Scientist: The target is a DUF2218 domain-containing protein from Vibrio: MLHAKTHVHSEHVSKYLVVLCRHFARKVHAQWDEWQGIVHFPVGTARMEVDEKRSTLSIFCEAEDDKQLAMLKQVLEQHMEMFARRETIVLIWD

The starting antibody Fv, numbered sequentially along each chain, is: VH: EVQLVQSGAEVKKPGSSVKVSCKASGGTFRRSTISWVRQAPGQGLEWMGGIGLKYDYTNYAQKFQGRVTITADESTSTAYMELSSLRSEDTAVYYCARKNVFSPPDEADSWGQGTLVTVSS VL: NFMLTQPHSVSESPGKTVTISCTRSSGDIGDGMVYWYQQRPGSAPTTVIYRRDERPSGVPDRFSGSIDSSSNSASLTISGLKTEDEADYYCQSFDISIKGRVFGGGTKLTVL

Here is the predicted structure of the unmutated complex.
Amino acid sequence: MLHAKTHVHSEHVSKYLVVLCRHFARKVHAQWDEWQGIVHFPVGTARMEVDEKRSTLSIFCEAEDDKQLAMLKQVLEQHMEMFARRETIVLIWD
Amino acid sequence: EVQLVQSGAEVKKPGSSVKVSCKASGGTFRRSTISWVRQAPGQGLEWMGGIGLKYDYTNYAQKFQGRVTITADESTSTAYMELSSLRSEDTAVYYCARKNVFSPPDEADSWGQGTLVTVSS
Amino acid sequence: NFMLTQPHSVSESPGKTVTISCTRSSGDIGDGMVYWYQQRPGSAPTTVIYRRDERPSGVPDRFSGSIDSSSNSASLTISGLKTEDEADYYCQSFDISIKGRVFGGGTKLTVL
């Protein structure tokens, strides 16, 4: 398993959690509550957590190989850009 | 299976406070959300507030804002709900409920057995 | 803020099917997970459906949950109704605007 993580800082992180998870739930298995979410893509798994006190959304990705991990990152980058219409968010992966 | 065991019934006078405990066993406590829900006699379930353990995410229903405090102690896997300035209409059974969105399908979300709090003169 | 509206009571005969609705007053029912709880008199609630349509271990497969976007509602369906199913049933969802949980008013199921 390969891993990657990113952190998004915004006052809207709780909304981003819900919007991302709900959107992906149309196509894949996704589950969420008020501060956690998980999305099971064909290429890997994205787990999301909101730290409200620090206005941070953390996204933890897992995939079996580099190609799948890159695809997972790209999907998240594209959808984050789509939903964060009024601010510029760039995902920096560790 | 996750079990939640609550502290025993209490009889309180108006104007005092009550603190109810909820000890979890089994499952992952840190990634859980513990909700507190009450039920007055003959009434429905009413959400009071909750705590997400990892980041100390707390929220309270507006009706209880300023009177309720929800805390947790990860080392003992115990959540607490304290309700102050008690009135007779606070007489209810108080429940804790655990949810974990990452749980496998065979780990059910669970409820505590309930704690009767009676507020009388 | 939204409300979840349930019928006050429903009744049906053993062996039949009953559906209990849970209608969200504003926003989209799909914005959160929906849970269903069963409560027998004098007992704590128990979860019969979590995360919209999943059953905990030990809950019979005659219990099922669904979401209907067109009516903005969730439903609990109990088929092959048994007398032991007589209880109060509550739906619950999450309201992102208050970052809190909302319960339906509850439905008393009578099995005649």

Colleague: Every structure and change in binding here is computed rather than measured.

Scientist: What happens with light-chain Met33Arg, Phe94Tyr and Arg101Tyr? Met33 rests on target Gln31 and Trp32, while Phe94 touches target Glu34 and Arg101 forms a salt bridge with it.

Colleague: Predicted binding is much weaker, so the starting design remains our reference. Arg33 loses target Gln31, Tyr94 still touches Glu34, and Tyr101 offers that glutamate a hydrogen bond in place of a charge pair. The lost bridge may matter, but no substitution is isolated.

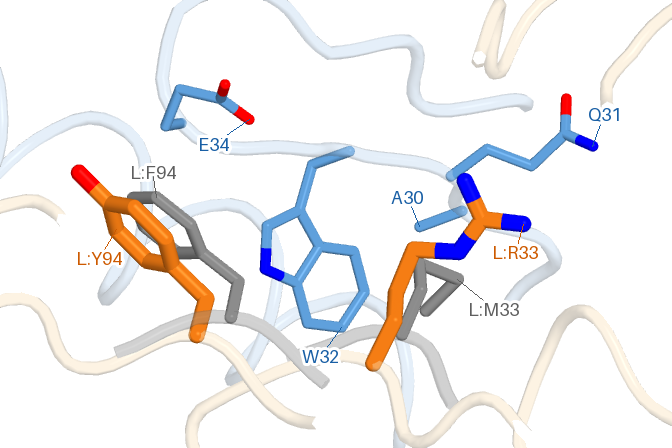
Light-chain Met33Arg and Phe94Tyr, with old side chains gray, new ones orange, and target Gln31, Trp32 and Glu34 blue. Dashes in these pictures mark polar contacts in a single prediction; the discussion ignores those that don't recur across predictions.

Scientist: And heavy-chain Asp56Met and Tyr57Lys with light-chain Asp28Trp? The aspartates pair with target Lys53 and Arg22 respectively, and Tyr57 lies against target Glu34, Trp35 and Glu52.

Colleague: This variant is predicted to bind more weakly. Lys57 bridges to target Glu52, but neither Met56 nor Trp28 holds a contact, and heavy-chain Tyr55 loses target Glu49. One new salt bridge probably cannot repay those losses.

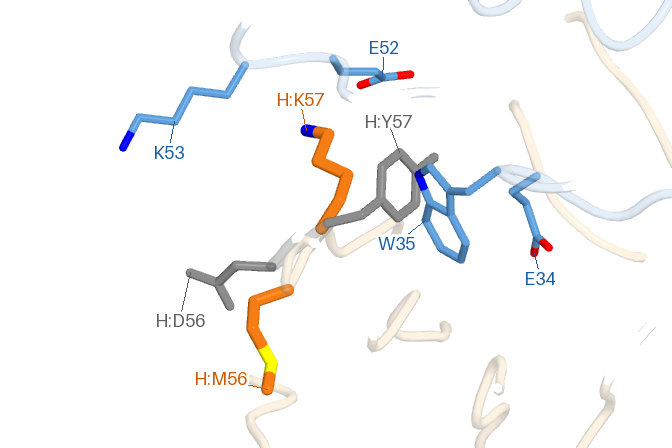
Heavy-chain Tyr57Lys and Asp56Met beside target Glu34, Trp35, Glu52 and Lys53.

Scientist: Heavy-chain Tyr55, in CDR-H2, covers target Trp35, Glu49, Val50 and Asp51, hydrogen-bonding to Glu49. What does Tyr55Asn do?

Colleague: It weakens predicted binding. Asparagine touches target Asp51 and bonds to the Val50 backbone, but seems too short to keep the Glu49 interaction.

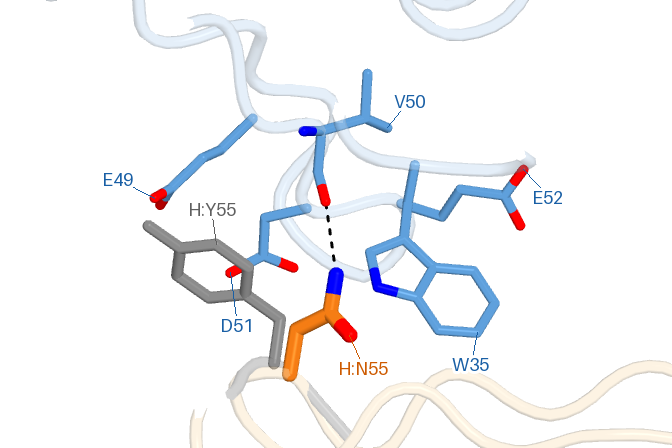
Heavy-chain Tyr55Asn with target Trp35 and Glu49 through Glu52.

Scientist: What about light-chain Asp31Phe, Arg52Phe and Glu54Thr? Asp31 pairs with target Arg22, Arg52 grazes target Ala25 and Trp32, and Glu54 grazes target His29.

Colleague: Computed binding is weaker. Both phenylalanines find contacts, Phe31 with target Val18, Arg22 and Trp32, and Phe52 with Trp32, while Thr54 finds none. The packing may not offset the lost salt bridges, from Asp31 and between heavy-chain Asp56 and target Lys53.

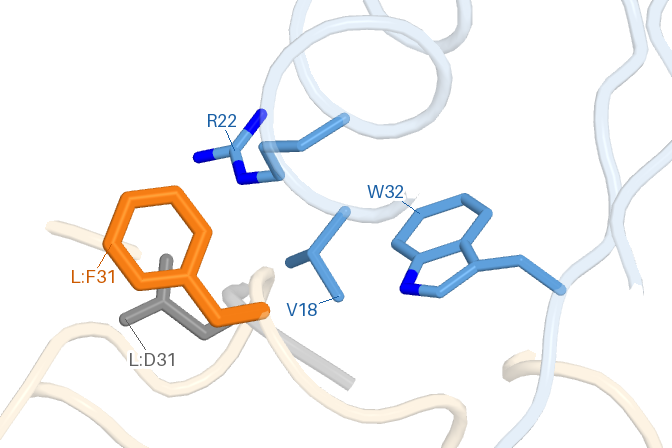
Light-chain Asp31Phe near target Val18, Arg22 and Trp32.

Scientist: In CDR-L3, light-chain Lys99 forms a salt bridge with target Glu52. How does Lys99Leu fare?

Colleague: Much weaker binding is predicted. Leucine still touches Glu52, and the heavy chain gains some contacts, so the missing positive charge is the likely cause.

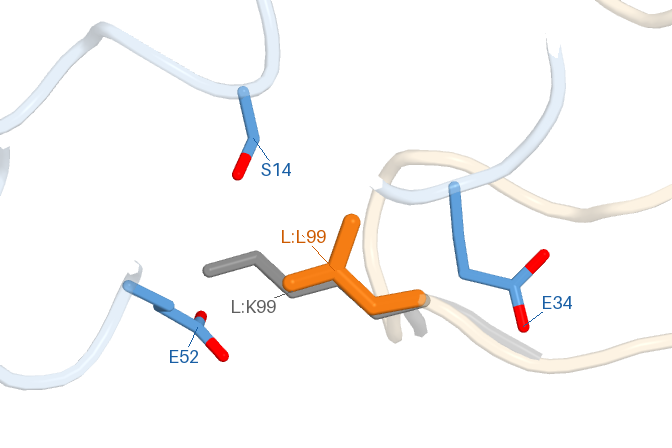
Light-chain Lys99Leu with target Ser14, Glu34 and Glu52.

Scientist: Heavy-chain Gly52 only brushes target Trp35. What comes of Gly52Tyr?

Colleague: Predicted binding is essentially unchanged, and glycine stays. The tyrosine lies against target Trp35 and Gln36 and bonds to the latter, but heavy-chain Thr33 loses its hydrogen bonds to target Asp33 and Trp35. Gains and losses appear to cancel.

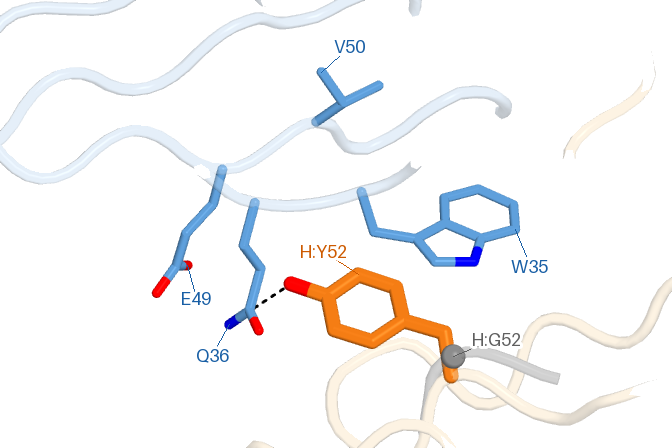
Heavy-chain Gly52Tyr among target Trp35, Gln36, Glu49 and Val50.

Scientist: And heavy-chain Tyr55Ala, replacing the ring that spans target Trp35 and Glu49 through Asp51?

Colleague: The prediction is weaker binding. Alanine keeps only the Trp35 contact, which suggests again that this position needs reach and a polar group for target Glu49.

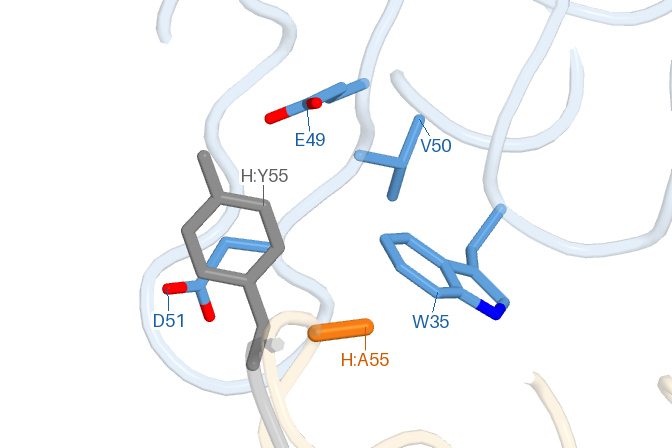
Heavy-chain Tyr55Ala with target Trp35, Glu49, Val50 and Asp51.

Scientist: What about heavy-chain Tyr57Asn, replacing the ring against target Glu34, Trp35 and Glu52?

Colleague: Predicted binding is much stronger, and this variant becomes the reference. Asparagine still touches target Trp35 and Glu52 and adds hydrogen bonds to the backbone of Val50 and Glu52. Packing on Trp35 also passes from heavy-chain Lys54 and Tyr55 to Thr33 and Asn59. A compact amide, able to donate and accept hydrogen bonds, probably suits this exposed backbone better than a bulky ring.

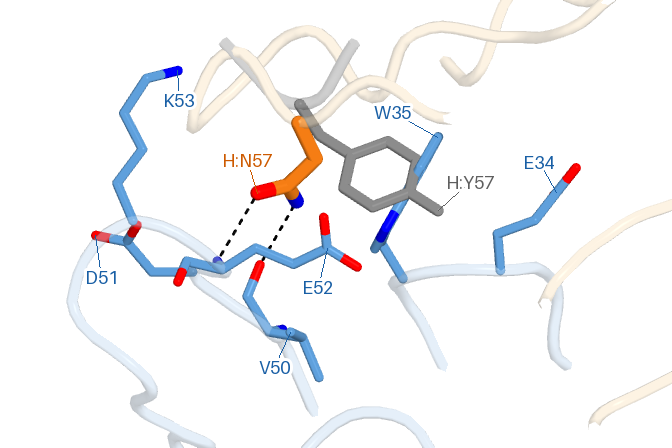
Heavy-chain Tyr57Asn beside target Glu34, Trp35 and Val50 through Lys53.

Scientist: Light-chain Met33, in CDR-L1, sits on target Gln31 and Trp32. Does Met33Leu matter?

Colleague: Computed binding stays about level, so methionine remains. Leucine touches the same two residues, apparently serving as a similar hydrophobic filler.

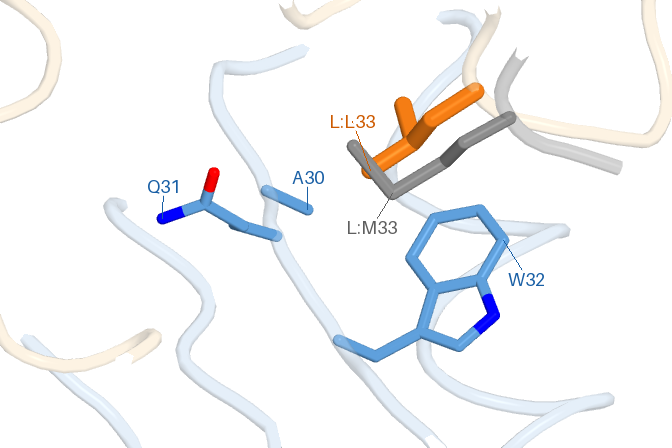
Light-chain Met33Leu near target Ala30, Gln31 and Trp32.

Scientist: How about light-chain Gly30Ala, Tyr50Phe and Glu54Asp? The originals just skim target Arg22, Gln31 and His29 respectively.

Colleague: There is no clear change in predicted binding, and the reference stands. Ala30 and Asp54 make only glancing contacts, and the framework Phe50 has no lasting one. These conservative substitutions at the rim probably have little to disturb.

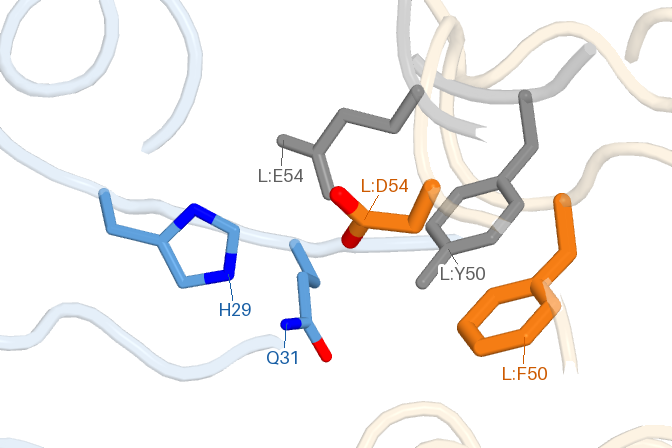
Light-chain Glu54Asp and Tyr50Phe with target His29 and Gln31.

Scientist: Take heavy-chain Thr33Phe and Ile51Phe with light-chain Glu54Arg. Thr33 bonds to target Asp33 and touches Trp35, while the other two brush target Trp35 and His29 respectively. What follows?

Colleague: Modelled binding weakens. Phe33 meets target Trp35 and Gln36 but cannot hydrogen-bond to Asp33, Phe51 stays marginal, and Arg54 bonds to target His29. Heavy-chain Asp56 also loses its bridge to target Lys53, so lost polar contacts may outweigh the gains.

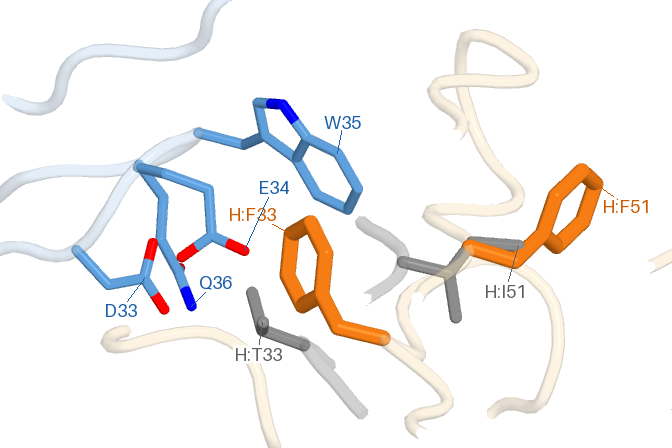
Heavy-chain Thr33Phe and Ile51Phe beside target Asp33 through Gln36.

Scientist: And heavy-chain Ile51Val and Tyr55His with light-chain Gly32Ile? Tyr55 now bonds to target Glu49 and covers Glu49 through Asp51, while Ile51 and Gly32 graze target Trp35 and Trp32 respectively.

Colleague: Predicted binding is comparable, and none is kept. His55 hydrogen-bonds to target Glu49 and Asp51, perhaps standing in for tyrosine where asparagine and alanine cannot. Val51 and Ile32 make little or no contact, and light-chain Asp31 loses its bridge to target Arg22.

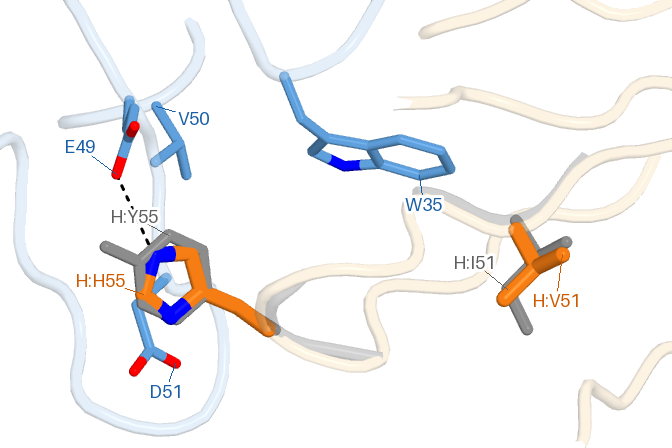
Heavy-chain Tyr55His and Ile51Val with target Trp35 and Glu49 through Asp51.

Scientist: Light-chain Lys99 now touches target Ser14 and pairs with Glu52. What does Lys99Arg do?

Colleague: It leaves predicted binding about the same, so lysine stays. Arginine preserves both contacts. Set beside the leucine variant, this suggests that charge matters more than exact shape.

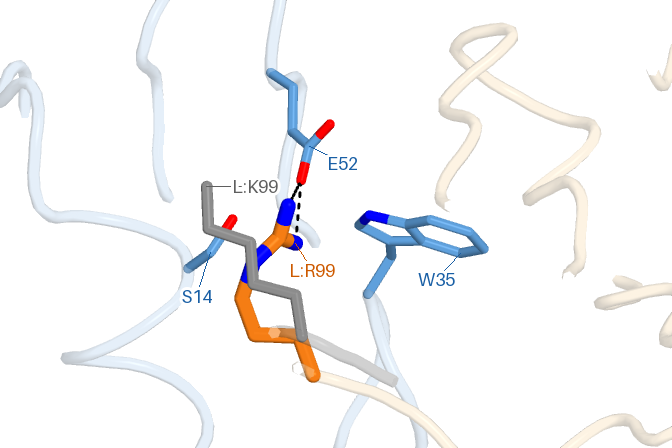
Light-chain Lys99Arg near target Ser14, Trp35 and Glu52.

Scientist: What about heavy-chain Lys99Arg and Glu107Asp, in CDR-H3, with light-chain Ile96Leu? This Lys99 skims target Gln31, Glu107 has no stable contact, and Ile96 rests on target Lys15 and Val18.

Colleague: Binding is predicted to be stronger, and all three enter the reference. Asp107 settles against target Gln31, Arg99 skims Asp33, and Leu96 keeps only Val18. Light-chain Arg101 adds packing against target Glu34. The fit may be snugger, but no single substitution can take the credit.

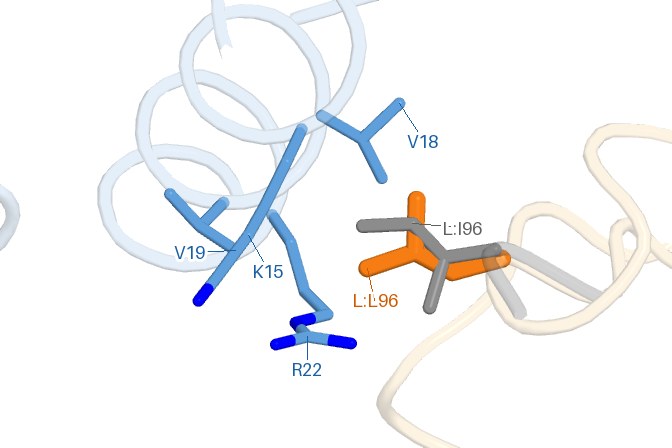
Light-chain Ile96Leu beside target Lys15, Val18, Val19 and Arg22.

Scientist: Light-chain Phe94 lies against target Val18 and Glu34. How does Phe94Trp compare?

Colleague: Its computed binding is weaker. Tryptophan keeps both contacts, but light-chain Arg101 loses its packing against target Glu34, possibly crowded by the larger ring.

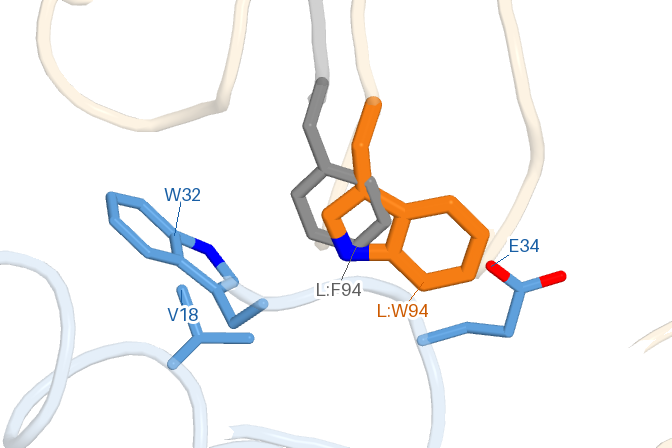
Light-chain Phe94Trp with target Val18, Trp32 and Glu34.

Scientist: And heavy-chain Ser35Arg, Asn57Ile and Thr58Leu? Asn57 bonds to the target backbone at Val50 and Glu52, Ser35 brushes target Glu34, and Thr58 brushes target Trp35 and Glu52.

Colleague: Predicted binding is far weaker. The antibody cannot be placed reliably, so contacts cannot explain the result. Isoleucine lacks asparagine's hydrogen-bonding amide, though either of the other substitutions could contribute.

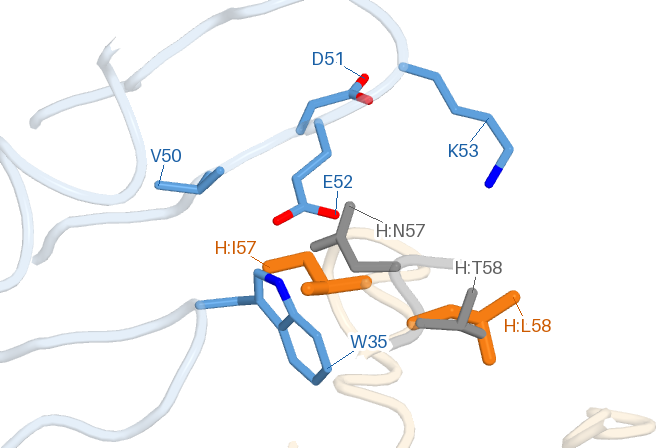
Heavy-chain Asn57Ile and Thr58Leu, laid onto the reference pose, with target Trp35 and Val50 through Lys53.

Scientist: Heavy-chain Gly50, in CDR-H2, scarcely reaches target Trp35. What happens with Gly50Leu?

Colleague: Modelled binding becomes much weaker. Leucine finds no lasting contact and the antibody shifts, breaking the links from heavy-chain Thr33 and Asp56 to target Asp33 and Lys53. There is probably no room for a bulky side chain here.

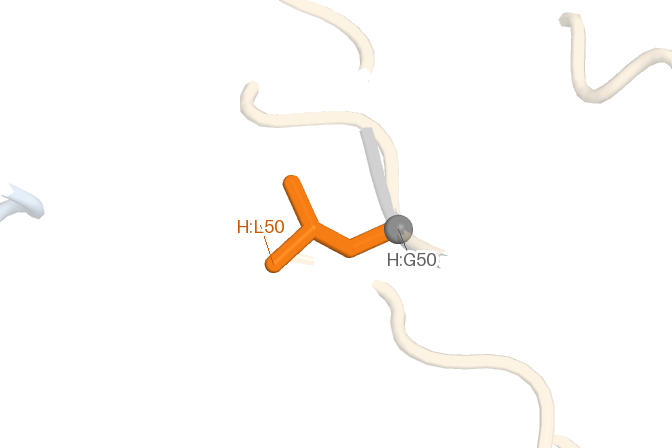
Heavy-chain Gly50Leu, with the reference binder laid onto the new pose and no target residue near enough to draw.

Scientist: What about heavy-chain Asn57His? Asparagine touches target Trp35 and Glu52 and bonds to the backbone of Val50 and Glu52.

Colleague: Weaker binding is predicted. Histidine adds contact with target Asp51 and keeps the Glu52 bond, but loses the one to Val50. Making both backbone bonds seems to be asparagine's advantage.

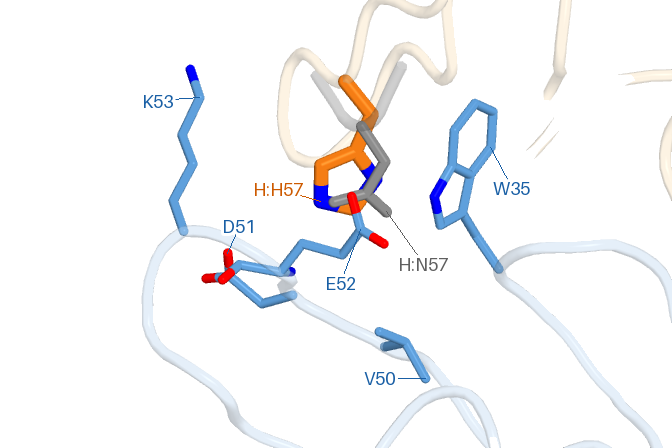
Heavy-chain Asn57His beside target Trp35 and Val50 through Lys53.

Scientist: Which design comes out best overall?

Colleague: The one carrying heavy-chain Tyr57Asn, Lys99Arg and Glu107Asp with light-chain Ile96Leu. Its predicted binding is much stronger than the starting design's, and its interface is modelled with confidence: VH: EVQLVQSGAEVKKPGSSVKVSCKASGGTFRRSTISWVRQAPGQGLEWMGGIGLKYDNTNYAQKFQGRVTITADESTSTAYMELSSLRSEDTAVYYCARRNVFSPPDDADSWGQGTLVTVSS VL: NFMLTQPHSVSESPGKTVTISCTRSSGDIGDGMVYWYQQRPGSAPTTVIYRRDERPSGVPDRFSGSIDSSSNSASLTISGLKTEDEADYYCQSFDLSIKGRVFGGGTKLTVL

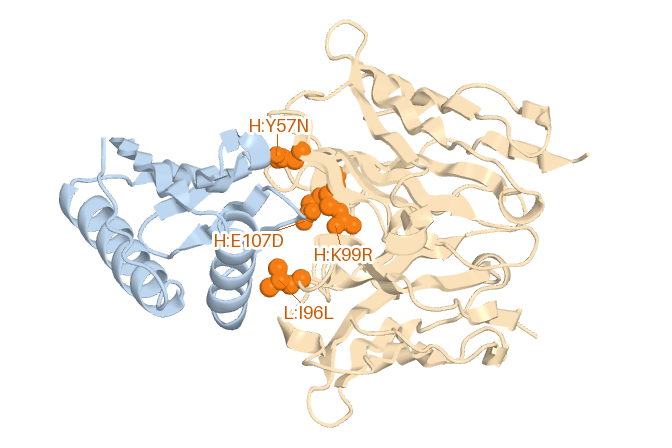
The final complex, with the target pale blue, the binder pale orange and the substituted side chains as orange spheres.

Scientist: So what does this target want from a binder?

Colleague: The predictions favor a polar CDR-H2 along target Glu49 through Lys53. The clearest gain is heavy-chain Asn57, a small amide that bonds to the target backbone. Heavy-chain position 55 suits a ring that can hydrogen-bond to target Glu49, flanked by Lys54 and Asp56, which pair with target Glu49 and Lys53. Heavy-chain Thr33 bonds to target Asp33, while heavy-chain Val101 and Phe102, never varied, provide packing around target Gln36.

On the light chain, they favor a positive charge at position 99, although its bridge to target Glu52 is not among the final model's main contacts. Less directly, they support Arg101 facing target Glu34 and Asp31 facing target Arg22. Medium-sized hydrophobic side chains suit light-chain positions 33 and 96, against target Trp32 and Val18.

They argue against adding bulk at heavy-chain Gly50 or light-chain Phe94, removing the ring at heavy-chain position 55, and trading salt bridges for hydrophobic contact.